The site on ribosomal RNA large subunit methyltransferase H poses a problem of mixed chemistry. Leucines, an isoleucine and aromatic rings offer a greasy surface, but glutamates, arginines and loop backbone lie close by. A helical minibinder has to cover the first while accommodating the rest.

Target sequence: MKCRLIATGERAPSWVAQGFAEYQKRLSHWMPLELVEIEPGLRGKGRDAQRATDDEGRRVLAALPKNAYVVALDVPGRPLSSEQLAQRMEHWRGQGRDLALLIGGPEGHSAEVLKSASESWSIGPLTLPHMLVRLIVAEQLYRAAAMLANHPYHRA

Starting binder, 93 residues: SPEEEIMEALEEFKERLKEMEEEFQGEKLAELFEQLKKALERGDLEKAHRILEEIFRVKRVFLMAMKFMFKYFYEKIKALLEEMKEEEEEEEE

Backbone model:
């Protein structure tokens, strides 16, 4: 199972990018992780944040793999413990499809993106710097993969 | 100059450190501890356990992010310091 992490926001701070790459490398044997960055919509003077979010949503949908199982990261989504995330990852692997994980911009995902998602995942109630979210997601996926490796009963 | 680059990196590091502490160790974390206290006072042990797990997760994520941030800035400043040492040795000869 390959995973495409589609993240709104470009030019992550160098330390975030280095951290992400380290977890990407650690995950490569269990779940190859590819980062696709989405250009943010225009915000600011006279610009509607809703339009920026909708533009981002169209770009996210265009970046989806064919026949992907789509999981959106969204604040009202399902919170998952590390153990629950490991269970979801086994479910995702059982779908026989590539995985797409979606990280939205500062205002979240467009309605169109959320409608395309098979499920939604919340990484917690705290407001987090949005460029850091990709690193947190990679770390969470690695922890879940490590749990699966330590529970042979659950291995295929 | 290397000196100016080091000072800029130090200021950036201090700014990022302040931002991280505000997001992970400020009022938001204090709120979680207060919620834990209230759950314990009510005897709601299932809720108390969930809040404790969230506190632990928040701290673990903070430490992970700090590790990568410290590593990046340490290596960046170290490289600049090595450049300065090499330039000083060349000038003295």

Every structure and outcome here is a prediction, with no measured affinity behind it. Mutations are always on the binder, and each design is compared with the current lead, initially the starting sequence.

## Design 1: three aromatic positions

This design has tyrosine in place of Phe24, arginine in place of Tyr72 and leucine in place of Phe73. Phe24 rests on target Leu128 and Leu132, Tyr72 on target Ser14 and Trp15, and Phe73 only grazes that tryptophan.

Computed binding goes down, and no reliable pose emerges. A hydroxyl among leucines could be costly, as could losing the ring at 72.

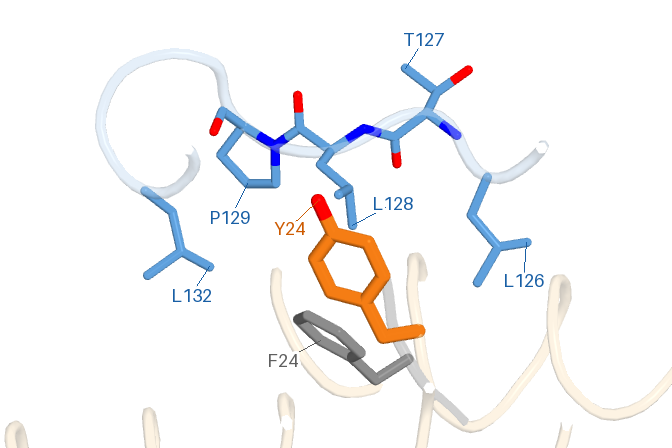
Tyrosine in place of Phe24, overlaid on the earlier pose near target Leu128 and Leu132, with the old side chain gray, the new one orange and target residues blue. Throughout, dashed lines are the polar contacts of just the one model drawn; the text goes by what most predictions agree on, which may be fewer bonds.

## Design 2: positions 61, 71 and 72

Here we have tyrosine in place of Val61, tyrosine in place of Lys71 and leucine in place of Tyr72. Val61 meets target Ile136, Lys71 has no steady partner, and Tyr72 covers target Ser14 and Trp15.

Computed binding drops, leaving the pose uncertain. Tyrosine may be too bulky at 61, though the removal of Tyr72 is again a suspect.

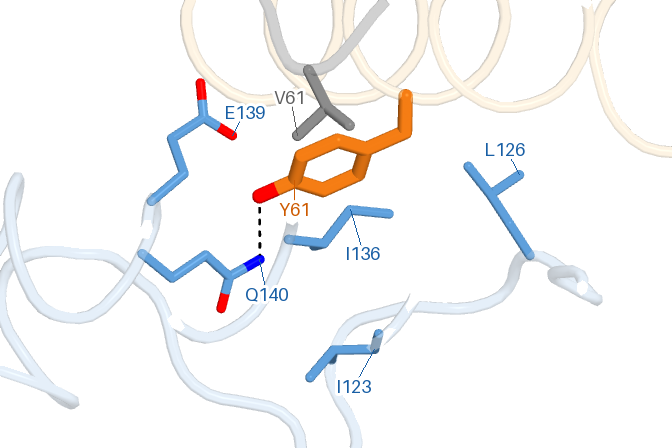
Tyrosine in place of Val61, near target Ile136 and Glu139.

## Design 3: beside the tryptophan

The only mutation is isoleucine in place of Met69, which lies against target Trp15 from the binder's second helix.

Computed binding goes up, making this the current lead. Ile69 keeps that contact, and binder Lys71 gains a salt bridge to target Glu22. The stiffer, branched side chain may seat this stretch of helix better.

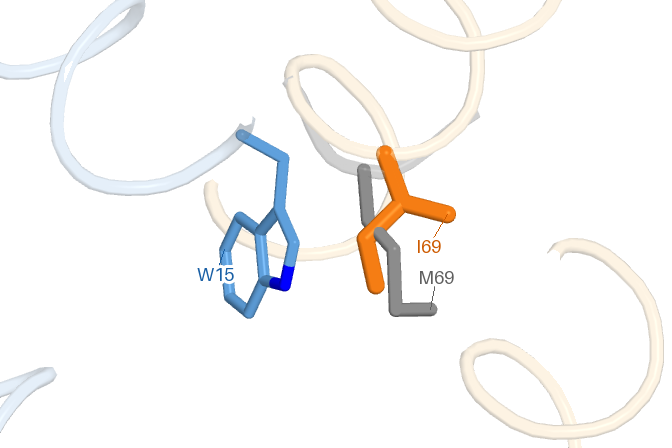
Isoleucine in place of Met69, beside target Trp15.

## Design 4: along the loop

Next come arginine in place of Glu23, asparagine in place of Arg57 and alanine in place of Val58. All face one target loop: Glu23 touches Pro129, Arg57 brushes Ile123 and Gly124, and Val58 sits on Leu126.

Computed binding falls. With no dependable pose, one can only suggest that alanine leaves target Leu126 poorly covered.

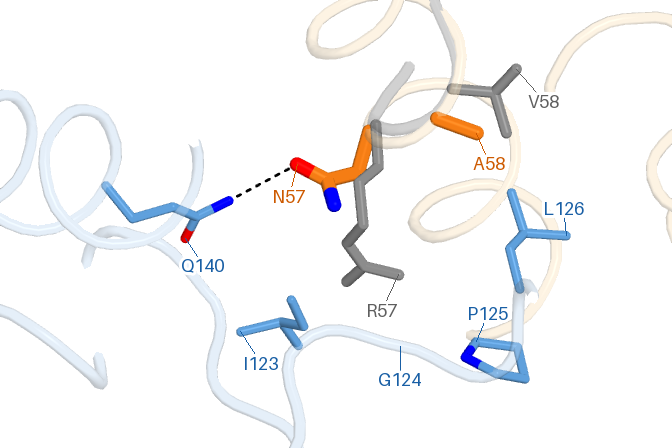
Asparagine in place of Arg57 and alanine in place of Val58, near target Ile123, Gly124 and Leu126.

## Design 5: three charged residues

This one carries glutamine in place of Glu54, histidine in place of Arg57 and glutamate in place of Lys71. Glu54 leans on target Pro125, Arg57 skims the same loop, and Lys71 pairs with target Glu22.

Computed binding goes down sharply, and the binder's placement is unresolved. Turning the salt bridge into two neighboring acids is a plausible contributor.

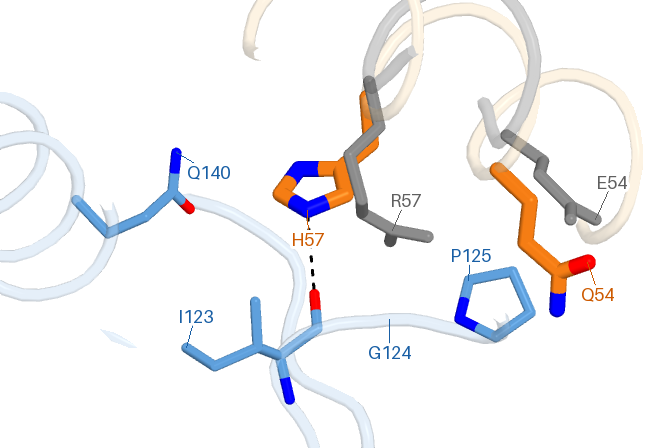
Histidine in place of Arg57 and glutamine in place of Glu54, near target Ile123, Gly124 and Pro125.

## Design 6: the middle of the second helix

A single mutation puts tyrosine in place of Met64, which nestles among target Tyr23, Leu135, Ile136 and Glu139.

Down goes computed binding, with no trustworthy pose to inspect. A rigid ring tipped with a hydroxyl may fit this largely greasy spot less readily than flexible methionine.

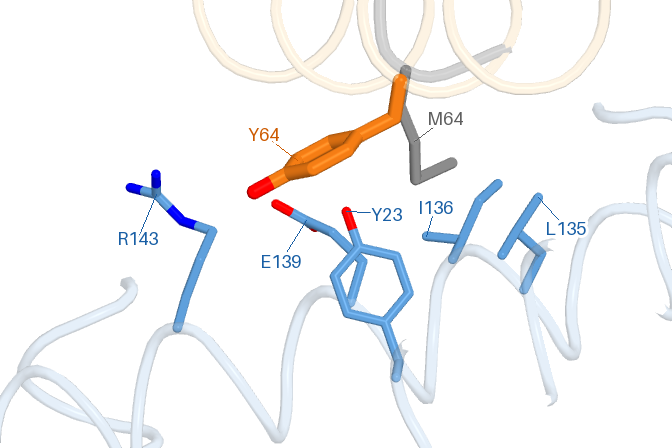
Tyrosine in place of Met64, overlaid on the earlier pose among target Tyr23, Leu135, Ile136 and Glu139.

## Design 7: one ring for another

Now we have histidine in place of Phe68, whose ring contacts target Gly19, Glu22, Tyr23 and Leu135.

Computed binding rises, and this becomes the current lead. His68 trades target Glu22 for Trp15, keeps the other contacts and hydrogen-bonds to target Tyr23. Binder Tyr72 also reaches target Gln18. Histidine probably suits this spot because it packs as a flat ring while offering a polar nitrogen.

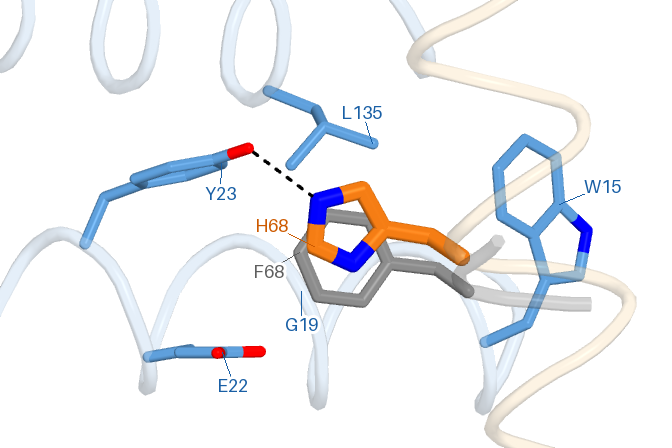
Histidine in place of Phe68, among target Trp15, Gly19, Tyr23 and Leu135.

## Design 8: positions 20, 64 and 65

The mutations are glutamine in place of Met20, aspartate in place of Met64 and tyrosine in place of Ala65. Met20 and Ala65 touch target Trp15, while Met64 meets target Leu135, Ile136 and Glu139.

The result is a steep fall in computed binding and no settled pose. Aspartate would put a charge against hydrocarbon and beside another acid, though the other mutations may share the blame.

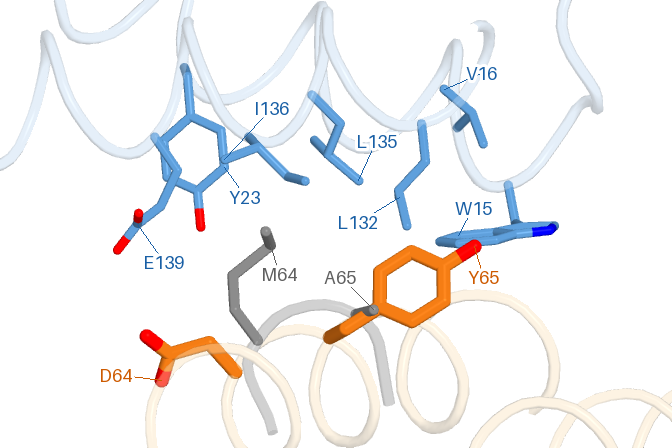
Aspartate in place of Met64 and tyrosine in place of Ala65, overlaid on the earlier pose near target Trp15, Leu135, Ile136 and Glu139.

## Design 9: positions 28, 54 and 65

This design combines isoleucine in place of Lys28, threonine in place of Glu54 and phenylalanine in place of Ala65. Lys28 lies on target Leu126 and hydrogen-bonds to the backbone of target Thr127. Glu54 touches target Pro125, and Ala65 target Trp15.

Computed binding plunges, and the pose is unreliable. Isoleucine's side chain cannot make lysine's hydrogen bond, which may matter.

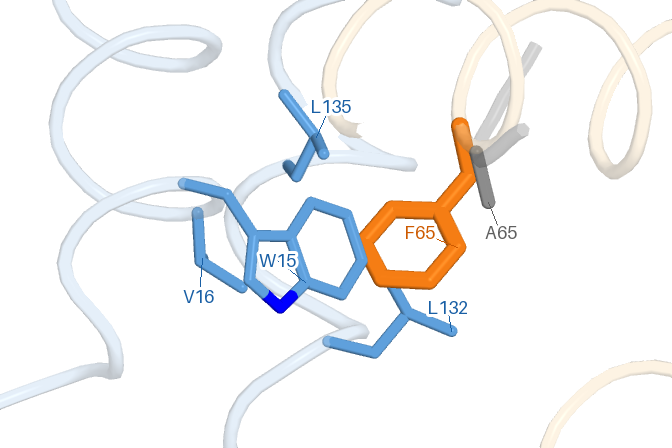
Phenylalanine in place of Ala65, overlaid on the earlier pose near target Trp15, Leu132 and Leu135.

## Design 10: trading sulfur and ring

Here the binder gets methionine in place of Phe24, phenylalanine in place of Met64 and aspartate in place of Glu75. Phe24 covers target Leu126, Leu128 and Leu132, Met64 meets target Leu135, Ile136 and Glu139, and Glu75 hydrogen-bonds to target Gln18.

Computed binding holds about level, so the current lead stays. Phe64 adds target Tyr23, and binder Ala65 gains target Leu132. However, Met24 touches only target Pro129, Asp75 scarcely reaches target Gln18, and binder His68 loses target Gly19. Gains and losses may cancel. A ring can evidently fit at 64, hinting that tyrosine's hydroxyl is the trouble in design 6.

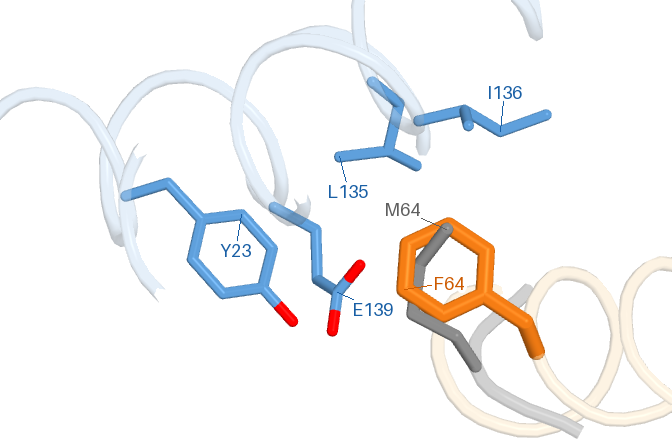
Phenylalanine in place of Met64, among target Tyr23, Leu135, Ile136 and Glu139.

## Design 11: positions 23, 69 and 71

Next are aspartate in place of Glu23, valine in place of Ile69 and glutamate in place of Lys71. The old residues contact target Pro129, Trp15 and Glu22, respectively.

Computed binding goes down a long way, with no credible pose. Both designs with Glu71 fall heavily, consistent with repulsion from target Glu22, although neither isolates it.

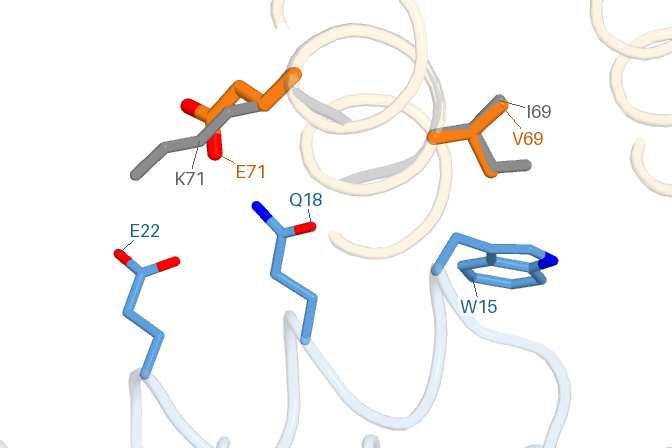
Glutamate in place of Lys71 and valine in place of Ile69, near target Trp15 and Glu22.

## Design 12: two amides and a leucine

This design has asparagine in place of Arg16, leucine in place of Val61 and asparagine in place of Glu75. Arg16 lies against target Trp15, Val61 against target Ile136, and Glu75 hydrogen-bonds to target Gln18.

Computed binding climbs, and all three carry forward. Asn16 both touches and hydrogen-bonds to target Trp15, Leu61 stays on target Ile136, and Asn75 has no lasting contact. The new bond or leucine's longer reach could be responsible.

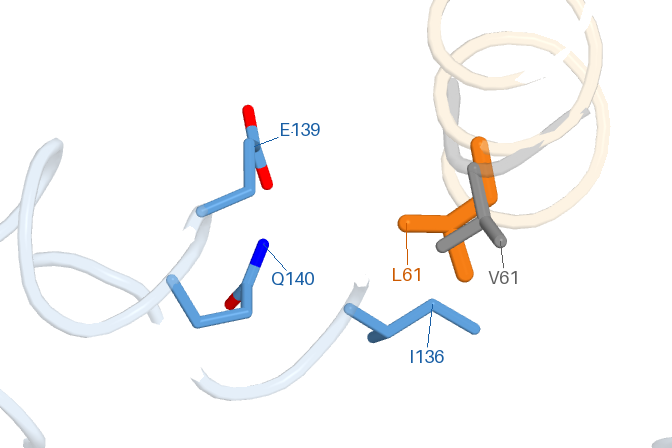
Leucine in place of Val61, near target Ile136, Glu139 and Gln140.

## Design 13: positions 35, 54 and 65

Now come lysine in place of Gln35, threonine in place of Glu54 and phenylalanine in place of Ala65. Gln35 has no regular partner, Glu54 touches target Pro125, and Ala65 target Trp15.

There is little change in computed binding, and the current lead stands. Lys35 stays clear, Thr54 keeps target Pro125, and Phe65 spans target Trp15, Leu132, Leu135 and Ile136. Possibly offsetting this, binder Phe24 loses target Leu132 and binder Lys28 loses target Leu126. With Thr54 and Phe65 tolerated here, suspicion in design 9 shifts toward Ile28.

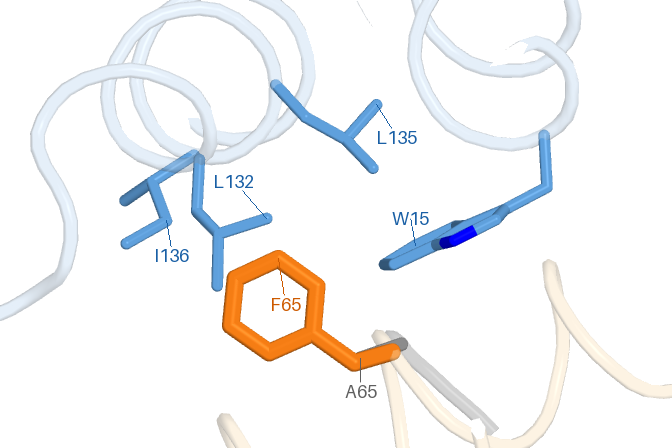
Phenylalanine in place of Ala65, among target Trp15, Leu132, Leu135 and Ile136.

## Design 14: a charge reversal

The lone mutation is glutamate in place of Arg60, which forms a salt bridge with target Glu139 but also presses against the like-charged target Arg143.

Computed binding declines. Glu60 pairs with target Arg143, yet gives up the original bridge and packing. Those may be worth more, and the new acid may repel target Glu139.

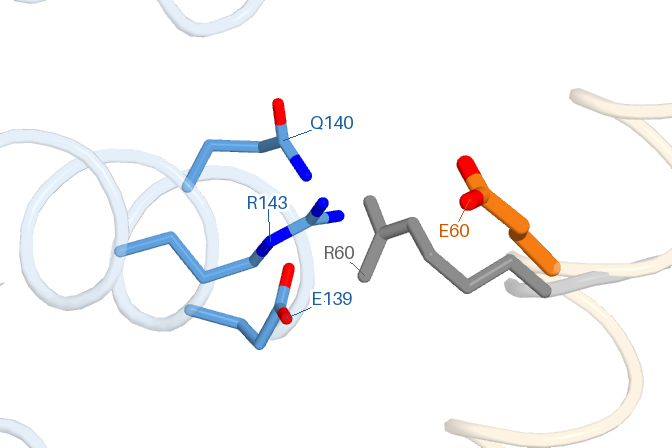
Glutamate in place of Arg60, near target Glu139 and Arg143.

## Design 15: positions 24, 65 and 74

This design brings methionine in place of Phe24, phenylalanine in place of Ala65 and arginine in place of Tyr74. Phe24 covers target Leu126, Leu128 and Leu132, Ala65 touches target Trp15, and Tyr74 makes no consistent contact.

Computed binding goes up, and the mutations are kept. Phe65 again spans target Trp15, Leu132, Leu135 and Ile136, while Met24 holds target Leu126 and Leu128. Arg74 has no steady partner, and binder Asn16 loses its hydrogen bond. Flexible methionine may make room for the new ring over target Leu132, though Arg74 could contribute indirectly.

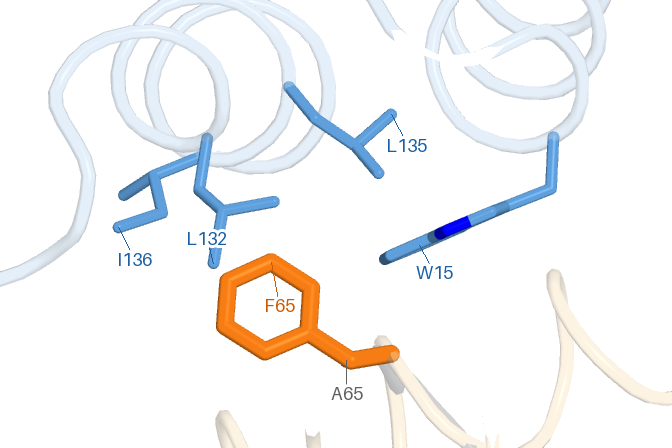
Phenylalanine in place of Ala65, beside target Trp15, Leu132, Leu135 and Ile136.

## What the target wants

Design 15 is the overall best, with a confidently modelled interface and computed binding far above the start. It carries Asn16, Met24, Leu61, Phe65, His68, Ile69, Arg74 and Asn75.

Final sequence: SPEEEIMEALEEFKENLKEMEEEMQGEKLAELFEQLKKALERGDLEKAHRILEEIFRVKRLFLMFMKHIFKYFRNKIKALLEEMKEEEEEEEE

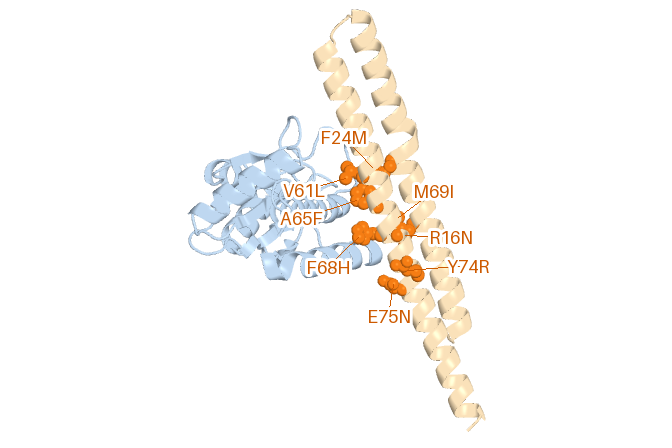
The final complex, with the target pale blue, the binder pale orange and side chains that differ from the start as orange spheres.

The predictions favor a nonpolar center, with binder Leu61, Met64 and Phe65 covering the target's Leu132, Leu135 and Ile136 patch, and Met24 and Val58 on its loop leucines. Binder Met20, Ile69 and Tyr72 surround target Trp15. The clearest gains, each from a single mutation, are branched isoleucine at 69 and histidine at 68, a ring that can hydrogen-bond to target Tyr23. Phe65 appears in an improved design only alongside Met24 and Arg74.

Around the rim, the predictions favor long, positive binder side chains: Lys28 and Arg57 reaching the target's loop backbone, Lys71 facing target Glu22, and Arg60 near target Glu139, although that salt bridge is absent from the final model. They argue against tyrosine at 64 and glutamate at 60. On weaker evidence from combined mutations, they also discourage acids at 64 and 71, tyrosine at 24, 61 or 65, and the loss of Lys28 or Tyr72.